Changes to a minibinder against a YokE-like PH domain-containing protein

The target was a YokE-like PH domain-containing protein from Coriobacteriaceae.

Target sequence: MEEKPIFIAPTAQPGEVRLYGNRIEIDRRGLIGTYTRTVYLWNVAFLGYSGGKGLDIVAPNHTSTGLELKRKDDARALVDRLNELIGR

Starting binder sequence: SEEEEDKEIDDFFRENFGVEDPEDLRRARLIIKDLLEMDARGEQYGHEDVERLARKHGMEDVFDRIARERRMSREQILAGVLHNAKKLAKKR

A model of the two together, with the target as the first chain:
């Protein structure tokens, strides 16, 4: 069974970000290939954005996951969608 | 440059906290720059330091307004301020 993402967009590196109701999946490049980094929305203390292609997903322990999208409009859209889901 | 740093701080508070008033943005810059000085001295800093600096620079009412208008907890606001400072510290 395959869940359909609420939002999907290409990242600056080859890959995509996929937003679901409870999490964000981010394609990443590792040492031996690609993998998917998952961040659950209940672990987001702060969503940082300053108007570019990049955003930061900050956990309660102050660690962050940086995410750069291919297009600025996609970054703005993702931020807006995330804020709606997190409770804005 | 200092101008680029100030713009980045202003953009961060405007975009993430909805702070538009120039005087409030000026106070936000003072808080961030004090945190950057602590970072440069090798000091650990956290939520309590941001609270102290908010009192020092007269920004407690702005933080209360952010919490109310953006529907953010105090903890979320403090996490964001610390994130901005830590990100800028890495650039220095």
């Amino acid at each position: 069974m395959e869940e359909k993402p609420i939002f999907i967009a290409p990242t600056a590196q080859p890959g995509e970000v996929r937003l679901y109701g409870n999490r964000i999946e981010i394609d990443r490049r590792g040492l031996i290939g690609t993998y998917t980094r998952t961040v659950y929305l209940w672990n987001v203390a702060f969503l940082g954005y300053s108007g570019g292609k990049g955003l930061d997903i900050v956990a309660p322990n102050h660690t962050s996951t940086g995410l750069e999208l291919k297009r600025k409009d996609d970054a703005r859209a993702l931020v807006d969608r995330l804020n709606e889901l997190i409770g804005r | 440059s200092e101008e680029e740093e100030d713009k980045e701080i202003d953009d961060f508070f405007r975009e993430n906290f909805g702070v538009e008033d120039p005087e409030d943005l000026r106070r936000a810059r003072l808080i961030i720059k004090d945190l950057l000085e602590m970072d440069a001295r090798g000091e650990q800093y956290g939520h309590e330091d941001v609270e102290r600096l908010a009192r020092k620079h007269g920004m407690e009412d702005v933080f209360d307004r952010i919490a109310r208008e953006r529907r953010m907890s105090r903890e979320q606001i403090l996490a964001g301020v610390l994130h901005n400072a830590k990100k800028l510290a890495k650039k220095r």

All structures and effects on binding were estimates from a structure prediction model, presumably reasonable but never measured.

The first mutant carried Phe12Leu in helix 1 of the binder and scored below the starting design, which remained the baseline. Phe12 had rested against target Phe46, and with leucine the binder could not be placed reliably. A smaller side chain with no ring probably covered the target's aromatic surface less well.

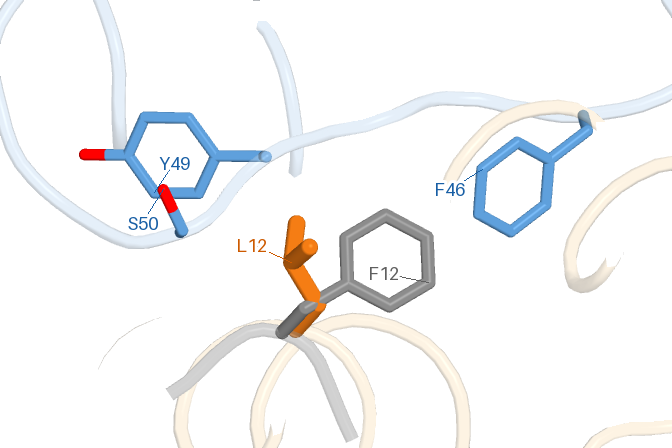
Phe12Leu near target Phe46, Tyr49 and Ser50, with the old side chain in gray, the new one in orange and target residues in blue. Each close-up shows one of several predicted models, with close polar atoms joined by dashes; the text counts only contacts that most of the models share.

With Asn16Val, Arg71Gln and Gly80Trp together, computed binding went down sharply. Binder Asn16 had touched target Phe46, Gly48 and Tyr49 and hydrogen-bonded to the Tyr49 backbone, while binder Arg71 and Gly80 only grazed target Arg88 and Phe46, respectively. A valine side chain cannot make that bond, and tryptophan may have crowded the interface, but the pose was uncertain and the three effects could not be separated.

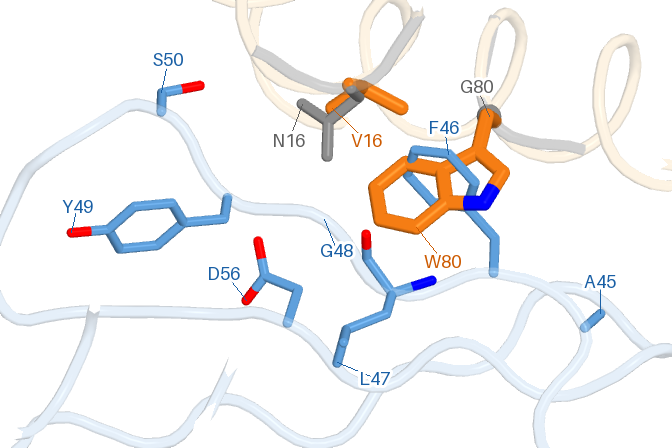
Asn16Val and Gly80Trp, laid onto the baseline pose, with target Phe46, Gly48, Tyr49 and Asp56.

Met72Trp, in the binder loop before helix 5, was predicted to be deleterious. The methionine had lain against target Phe46, and the mutant had no well-defined binding mode. A flexible, unbranched side chain may have fitted beside that ring more easily than a rigid indole.

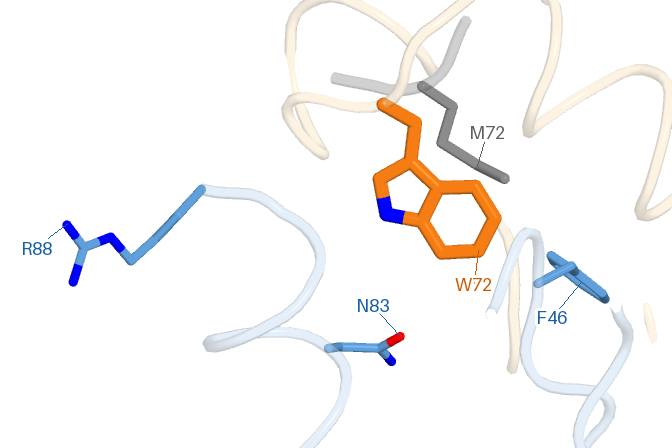
Met72Trp with target Phe46, Asn83 and Arg88.

The predicted effect of Phe17Leu, in helix 1, was negative. Phe17 was another of the binder residues gathered around target Phe46, and its replacement left the docking unresolved. Leucine kept the position nonpolar, so hydrophobic character alone appeared insufficient.

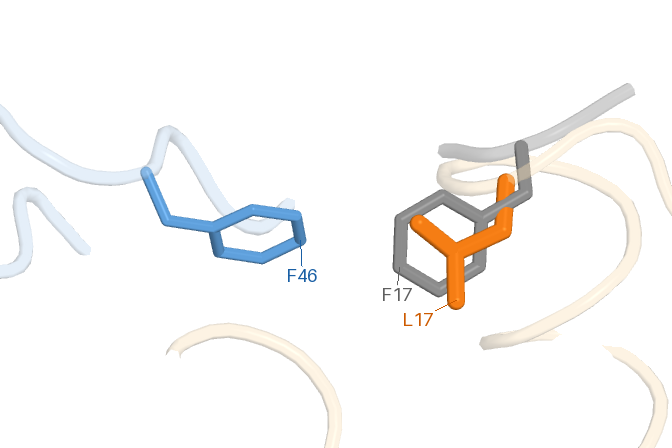
Phe17Leu beside target Phe46.

Phe17Tyr made a poorer predicted binder than the baseline. Tyrosine retained the ring that had met target Phe46 and added only a hydroxyl, yet no dependable pose emerged. Taken with the leucine mutant, this suggested that the site suited both the shape of phenylalanine and its lack of a polar tip.

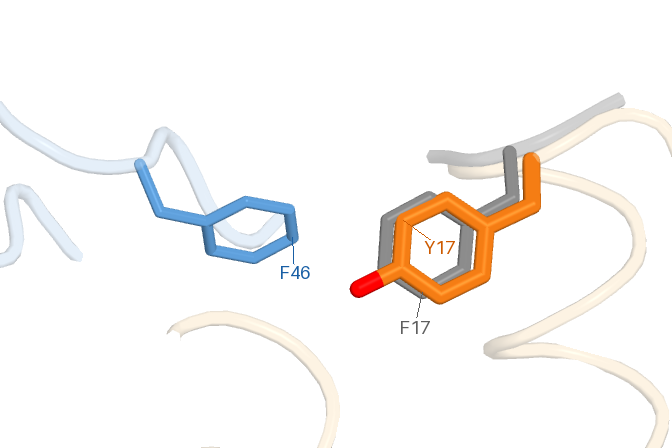
Phe17Tyr beside target Phe46.

Arg70Glu reversed a charge in helix 4, and computed binding went down. The arginine had only brushed target Arg88, and the mutant's position on the target was uncertain. The contacts did not explain the result, since an acid might have been expected to suit a neighboring arginine.

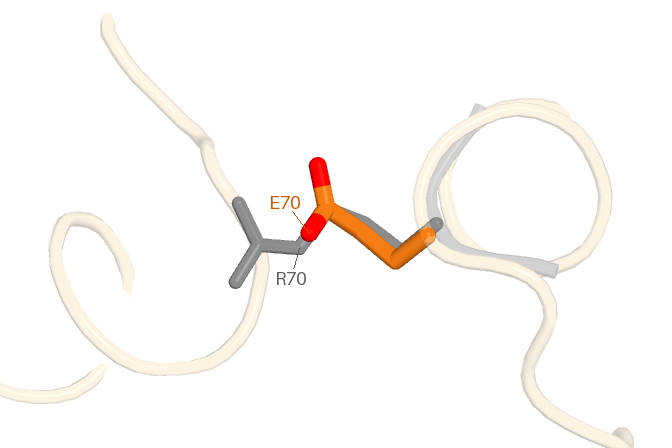
Arg70Glu, with no target residue close enough to be drawn.

The Lys87Ala mutant, changed in helix 5, scored below the baseline. Binder Lys87 had formed a salt bridge with target Asp56, which the short, uncharged alanine could not replace. The complex became poorly defined, consistent with this charge pair helping to orient the binder.

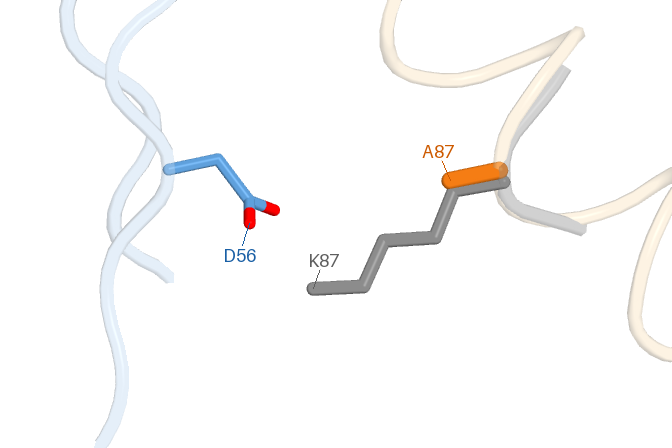
Lys87Ala with target Asp56.

Ala79Tyr, also in helix 5, was predicted to be beneficial and entered the baseline. Whereas alanine had scarcely reached target Phe46, tyrosine lay against target Ala45, Pro60 and His62 and hydrogen-bonded to the Pro60 backbone. Binder His83 lost its contact with target Phe46. That loss was apparently outweighed by a side chain that could both cover additional surface and pair with the target's main chain.

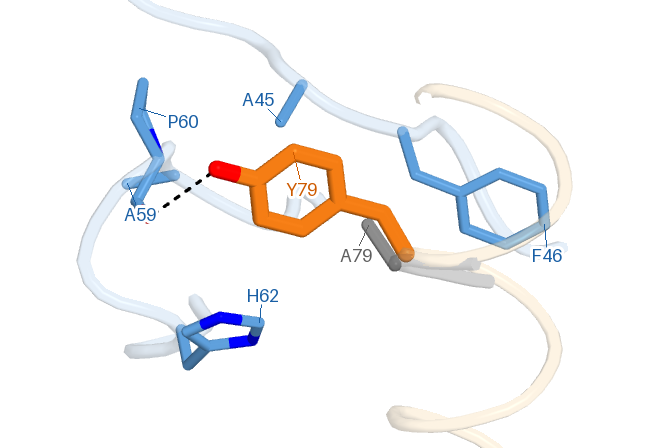
Ala79Tyr with target Ala45, Phe46, Pro60 and His62.

Combining Phe12Ile, Met72Leu and Gln76Leu had a strongly negative predicted effect. Binder Phe12 and Met72 had both leaned on target Phe46, while binder Gln76 lightly touched target Ala45, Phe46 and Ile86. The mutant could not be docked with confidence. Branched aliphatic side chains may have fitted poorly around Phe46 of the target, although no single change could be blamed.

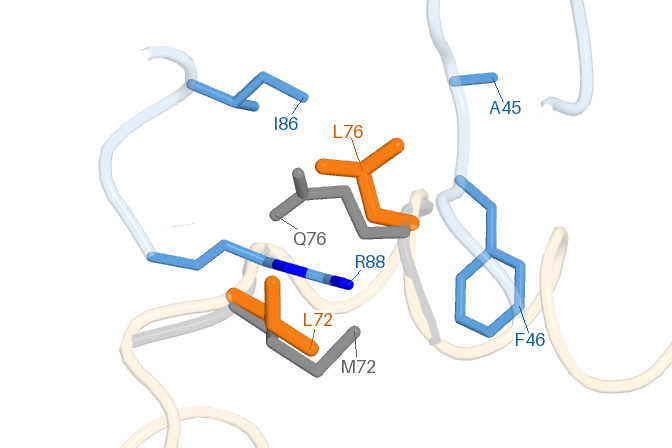
Gln76Leu and Met72Leu, laid onto the baseline pose, with target Ala45, Phe46, Ile86 and Arg88.

The mutant with Glu15Val, Asn16Arg and Phe17Ile scored far below the baseline. Binder Glu15 had contacted target Ser50 and formed a salt bridge with target Arg76, and its neighbors Asn16 and Phe17 had engaged the target's Tyr49 backbone and Phe46 ring. No trustworthy pose remained. The lost charge, the long arginine at a close backbone contact and the missing ring could each have contributed.

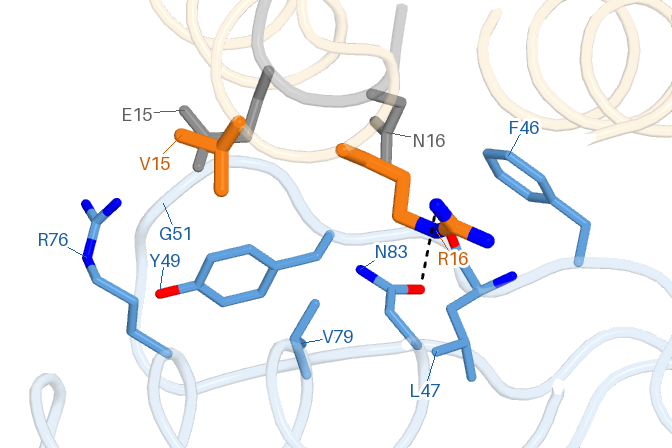
Asn16Arg and Glu15Val with target Phe46, Tyr49, Gly51 and Arg76.

With Glu75Pro in helix 5, computed binding went up, and the change was carried forward alongside Ala79Tyr. Neither glutamate nor proline made a lasting contact with the target, so the effect appeared indirect. Elsewhere, binder Arg71 gained a salt bridge with target Glu84, binder Gln76 and Leu82 settled against target Ile86 and His62, respectively, and binder Glu15 left target Ser50. Proline restricts the backbone and is often accepted near the start of a helix, so it may have adjusted how helix 5 met the target.

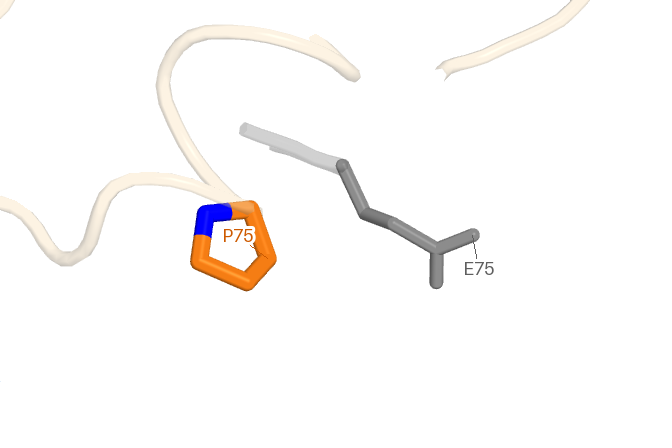
Glu75Pro, with no target residue close enough to be drawn.

Gln76Asp gave a much poorer predicted binder than the new baseline. The glutamine had rested on target Ile86, and with aspartate the arrangement of the two chains was uncertain. In this pose, a shorter, charged side chain was probably a poor partner for that nonpolar patch.

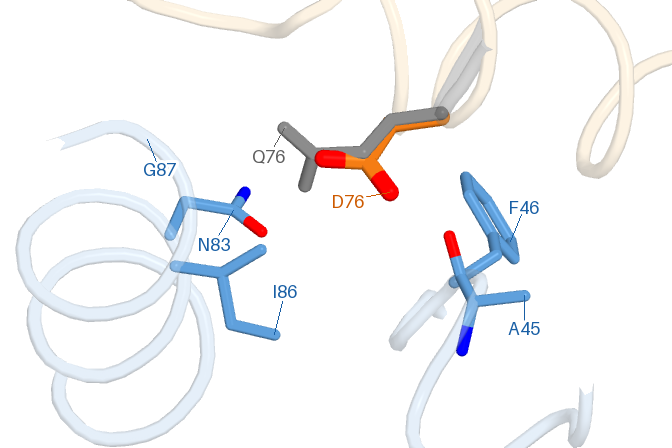
Gln76Asp, laid onto the baseline pose, with target Ala45, Phe46 and Ile86.

Phe12Thr, Asn16Val and Leu82Phe were jointly predicted to be highly deleterious. The original binder residues had supplied, respectively, contacts with the target's Phe46 ring, Tyr49 backbone and His62, and no clear binding mode survived their replacement. Both mutants containing Val16 thus fared badly, in keeping with a need for hydrogen bonding there, though neither isolated that change.

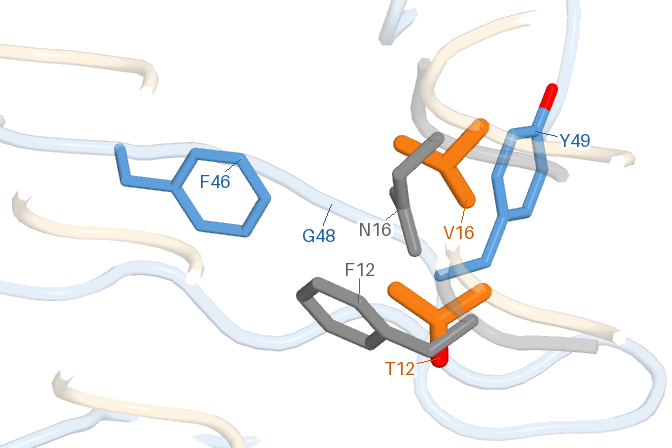
Asn16Val and Phe12Thr, laid onto the baseline pose, with target Phe46, Gly48 and Tyr49.

For Glu15Phe, the predicted effect was strongly negative. In the baseline the glutamate lay against target Tyr49, whereas the phenylalanine met target Ser50 and Gly51. Farther away, binder Arg71 lost its salt bridge with target Glu84, and binder Gln76 parted from target Ile86. The ring found a surface to cover, but seemingly at the expense of another part of the interface.

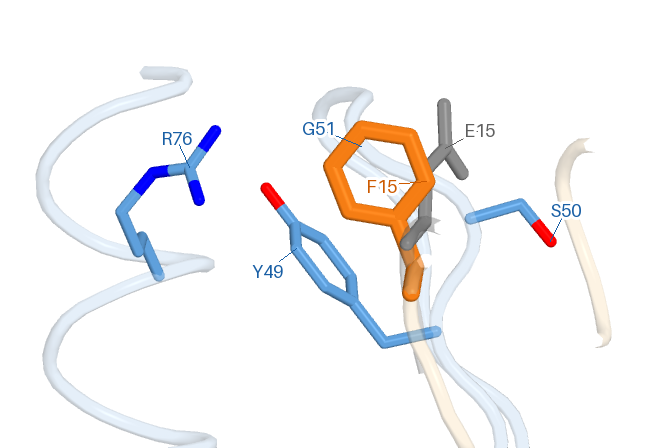
Glu15Phe with target Tyr49, Ser50, Gly51 and Arg76.

The mutant with Glu15Phe, Asn16Thr and Gln76Asp scored far above the baseline and replaced it. The binder shifted on the target, and its Phe15 now spread across target Tyr49, Ser50, Gly51 and Arg76. Binder Thr16 touched target Phe46 and Gly48 and preserved the hydrogen bond to the Tyr49 backbone. Binder Asp76 lay against target Phe46 and hydrogen-bonded to target His62, a polar partner in place of the Ile86 that glutamine had met.

In the shifted pose, binder Asp11 reached target Ser50, binder Arg70 closed onto target Arg88, and binder Phe12 moved from target Phe46 to Gly48. Binder Phe17 also left target Phe46, and the salt bridge from binder Arg71 to target Glu84 was lost. Because Glu15Phe and Gln76Asp had each scored far lower alone, the gain evidently depended on the combination. Threonine, which resembles valine in shape but carries a hydroxyl, may have allowed the shift, although it was never tested alone.

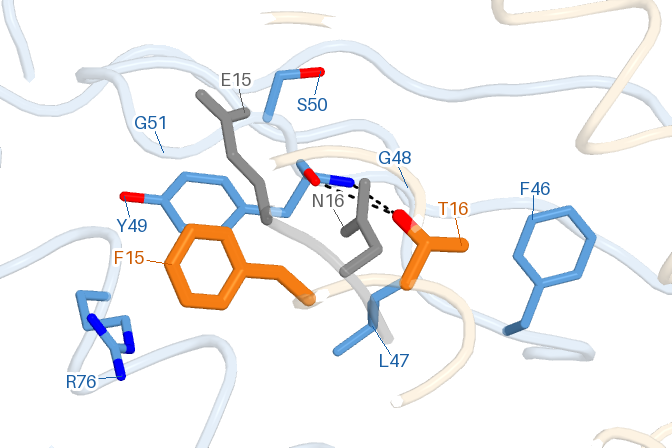
Asn16Thr and Glu15Phe with target Phe46, Gly48, Tyr49, Ser50, Gly51 and Arg76.

Computed binding went down steeply when Thr16Phe was introduced into this baseline. The threonine had sat close to target Phe46 and Gly48 while bonding to the Tyr49 backbone, and the mutant could not be positioned reliably. The phenyl ring offered no hydrogen-bonding group and was probably too large for so close an approach to the target's strand.

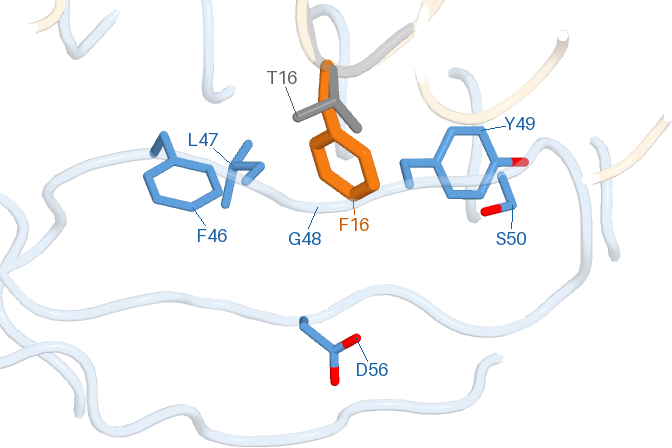
Thr16Phe, laid onto the baseline pose, with target Phe46, Gly48 and Tyr49.

Arg70Ser was predicted to be strongly deleterious. Binder Arg70 had lain against target Arg88, which the serine hardly reached. Arginines can pack through their long chains and flat guanidinium groups despite their like charges, and the loss of such packing may have mattered, although the drop was large for so local a difference.

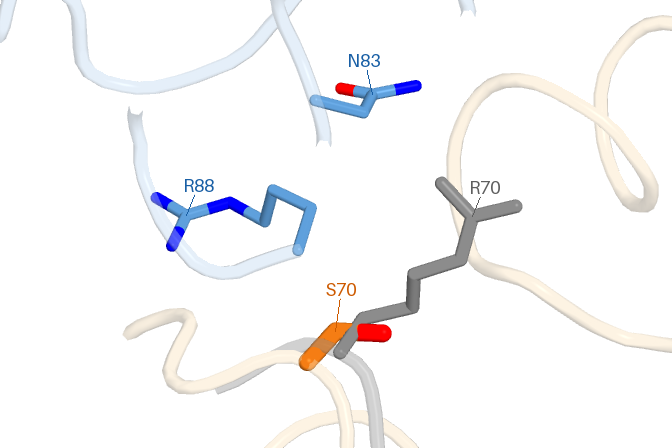
Arg70Ser with target Asn83 and Arg88.

The Arg70Asp mutant was a far poorer predicted binder than the baseline. Despite its opposite charge, aspartate made only glancing contact with target Arg88. In addition, binder Phe15 lost target Gly51, and binder Thr16 lost both target Gly48 and its bond to the Tyr49 backbone. Together with the serine and glutamate mutants, this suggested that arginine's reach and shape counted for more here than charge complementarity.

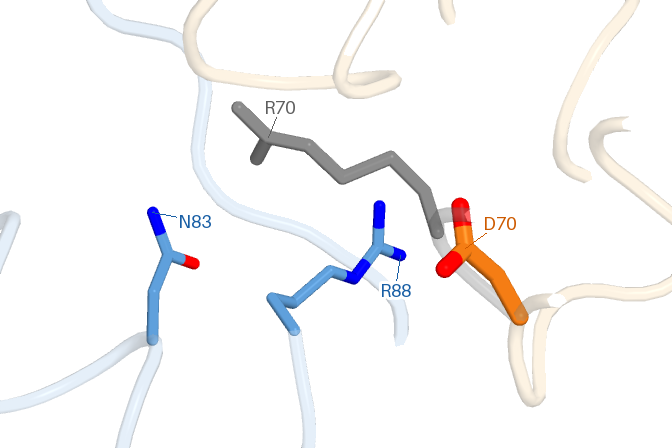
Arg70Asp with target Asn83 and Arg88.

The best design overall carried Glu15Phe, Asn16Thr, Glu75Pro, Gln76Asp and Ala79Tyr. It was a far better predicted binder than the starting design, and its interface was modelled with confidence.

Final binder sequence: SEEEEDKEIDDFFRFTFGVEDPEDLRRARLIIKDLLEMDARGEQYGHEDVERLARKHGMEDVFDRIARERRMSRPDILYGVLHNAKKLAKKR

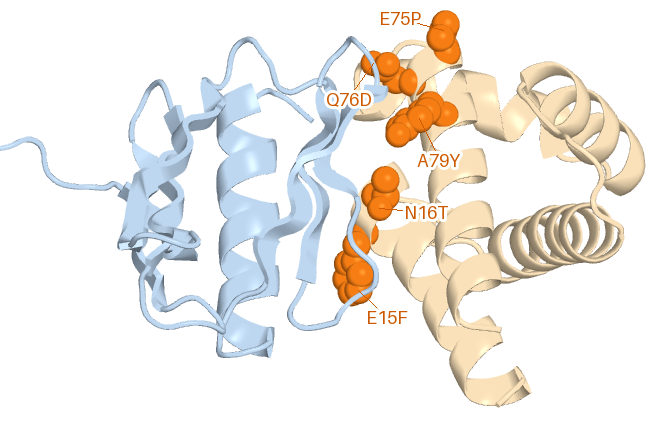
The whole final complex, with the target in pale blue, the binder in pale orange and side chains that differ from the start as orange spheres.

Overall, the predictions favored a binder that surrounded target Phe46 and hydrogen-bonded to the target's backbone on either side. In helix 1, this meant a small polar residue at position 16 to bond with the backbone of target Tyr49 and, in the company of Thr16 and Asp76, a phenylalanine at 15 to cover the adjoining target loop. In helix 5, it meant a tyrosine at 79, which in the final pose covered target Phe46, Val58 and His62 and bonded to the His62 backbone. Binder Asp76 also engaged target His62, binder His83 and Lys87 gave target Asp56 a hydrogen bond and a salt bridge, and proline was favored at binder position 75 without any steady contact. Between these regions, the preferred binder residues were a flexible Met72 against target Phe46 and a long Arg70 against target Arg88, which was also held by the backbone of binder Arg71.

The predictions disfavored bulky rings at binder positions 16 and 72, short or acidic residues at 70, and removal of the lysine at 87. They also disfavored replacing binder Phe12 or Phe17, although these were tested only before the pose shifted. Phe15 and Asp76 were favored only together with each other and Thr16, so a change that lowered computed binding alone could still belong to the best combination.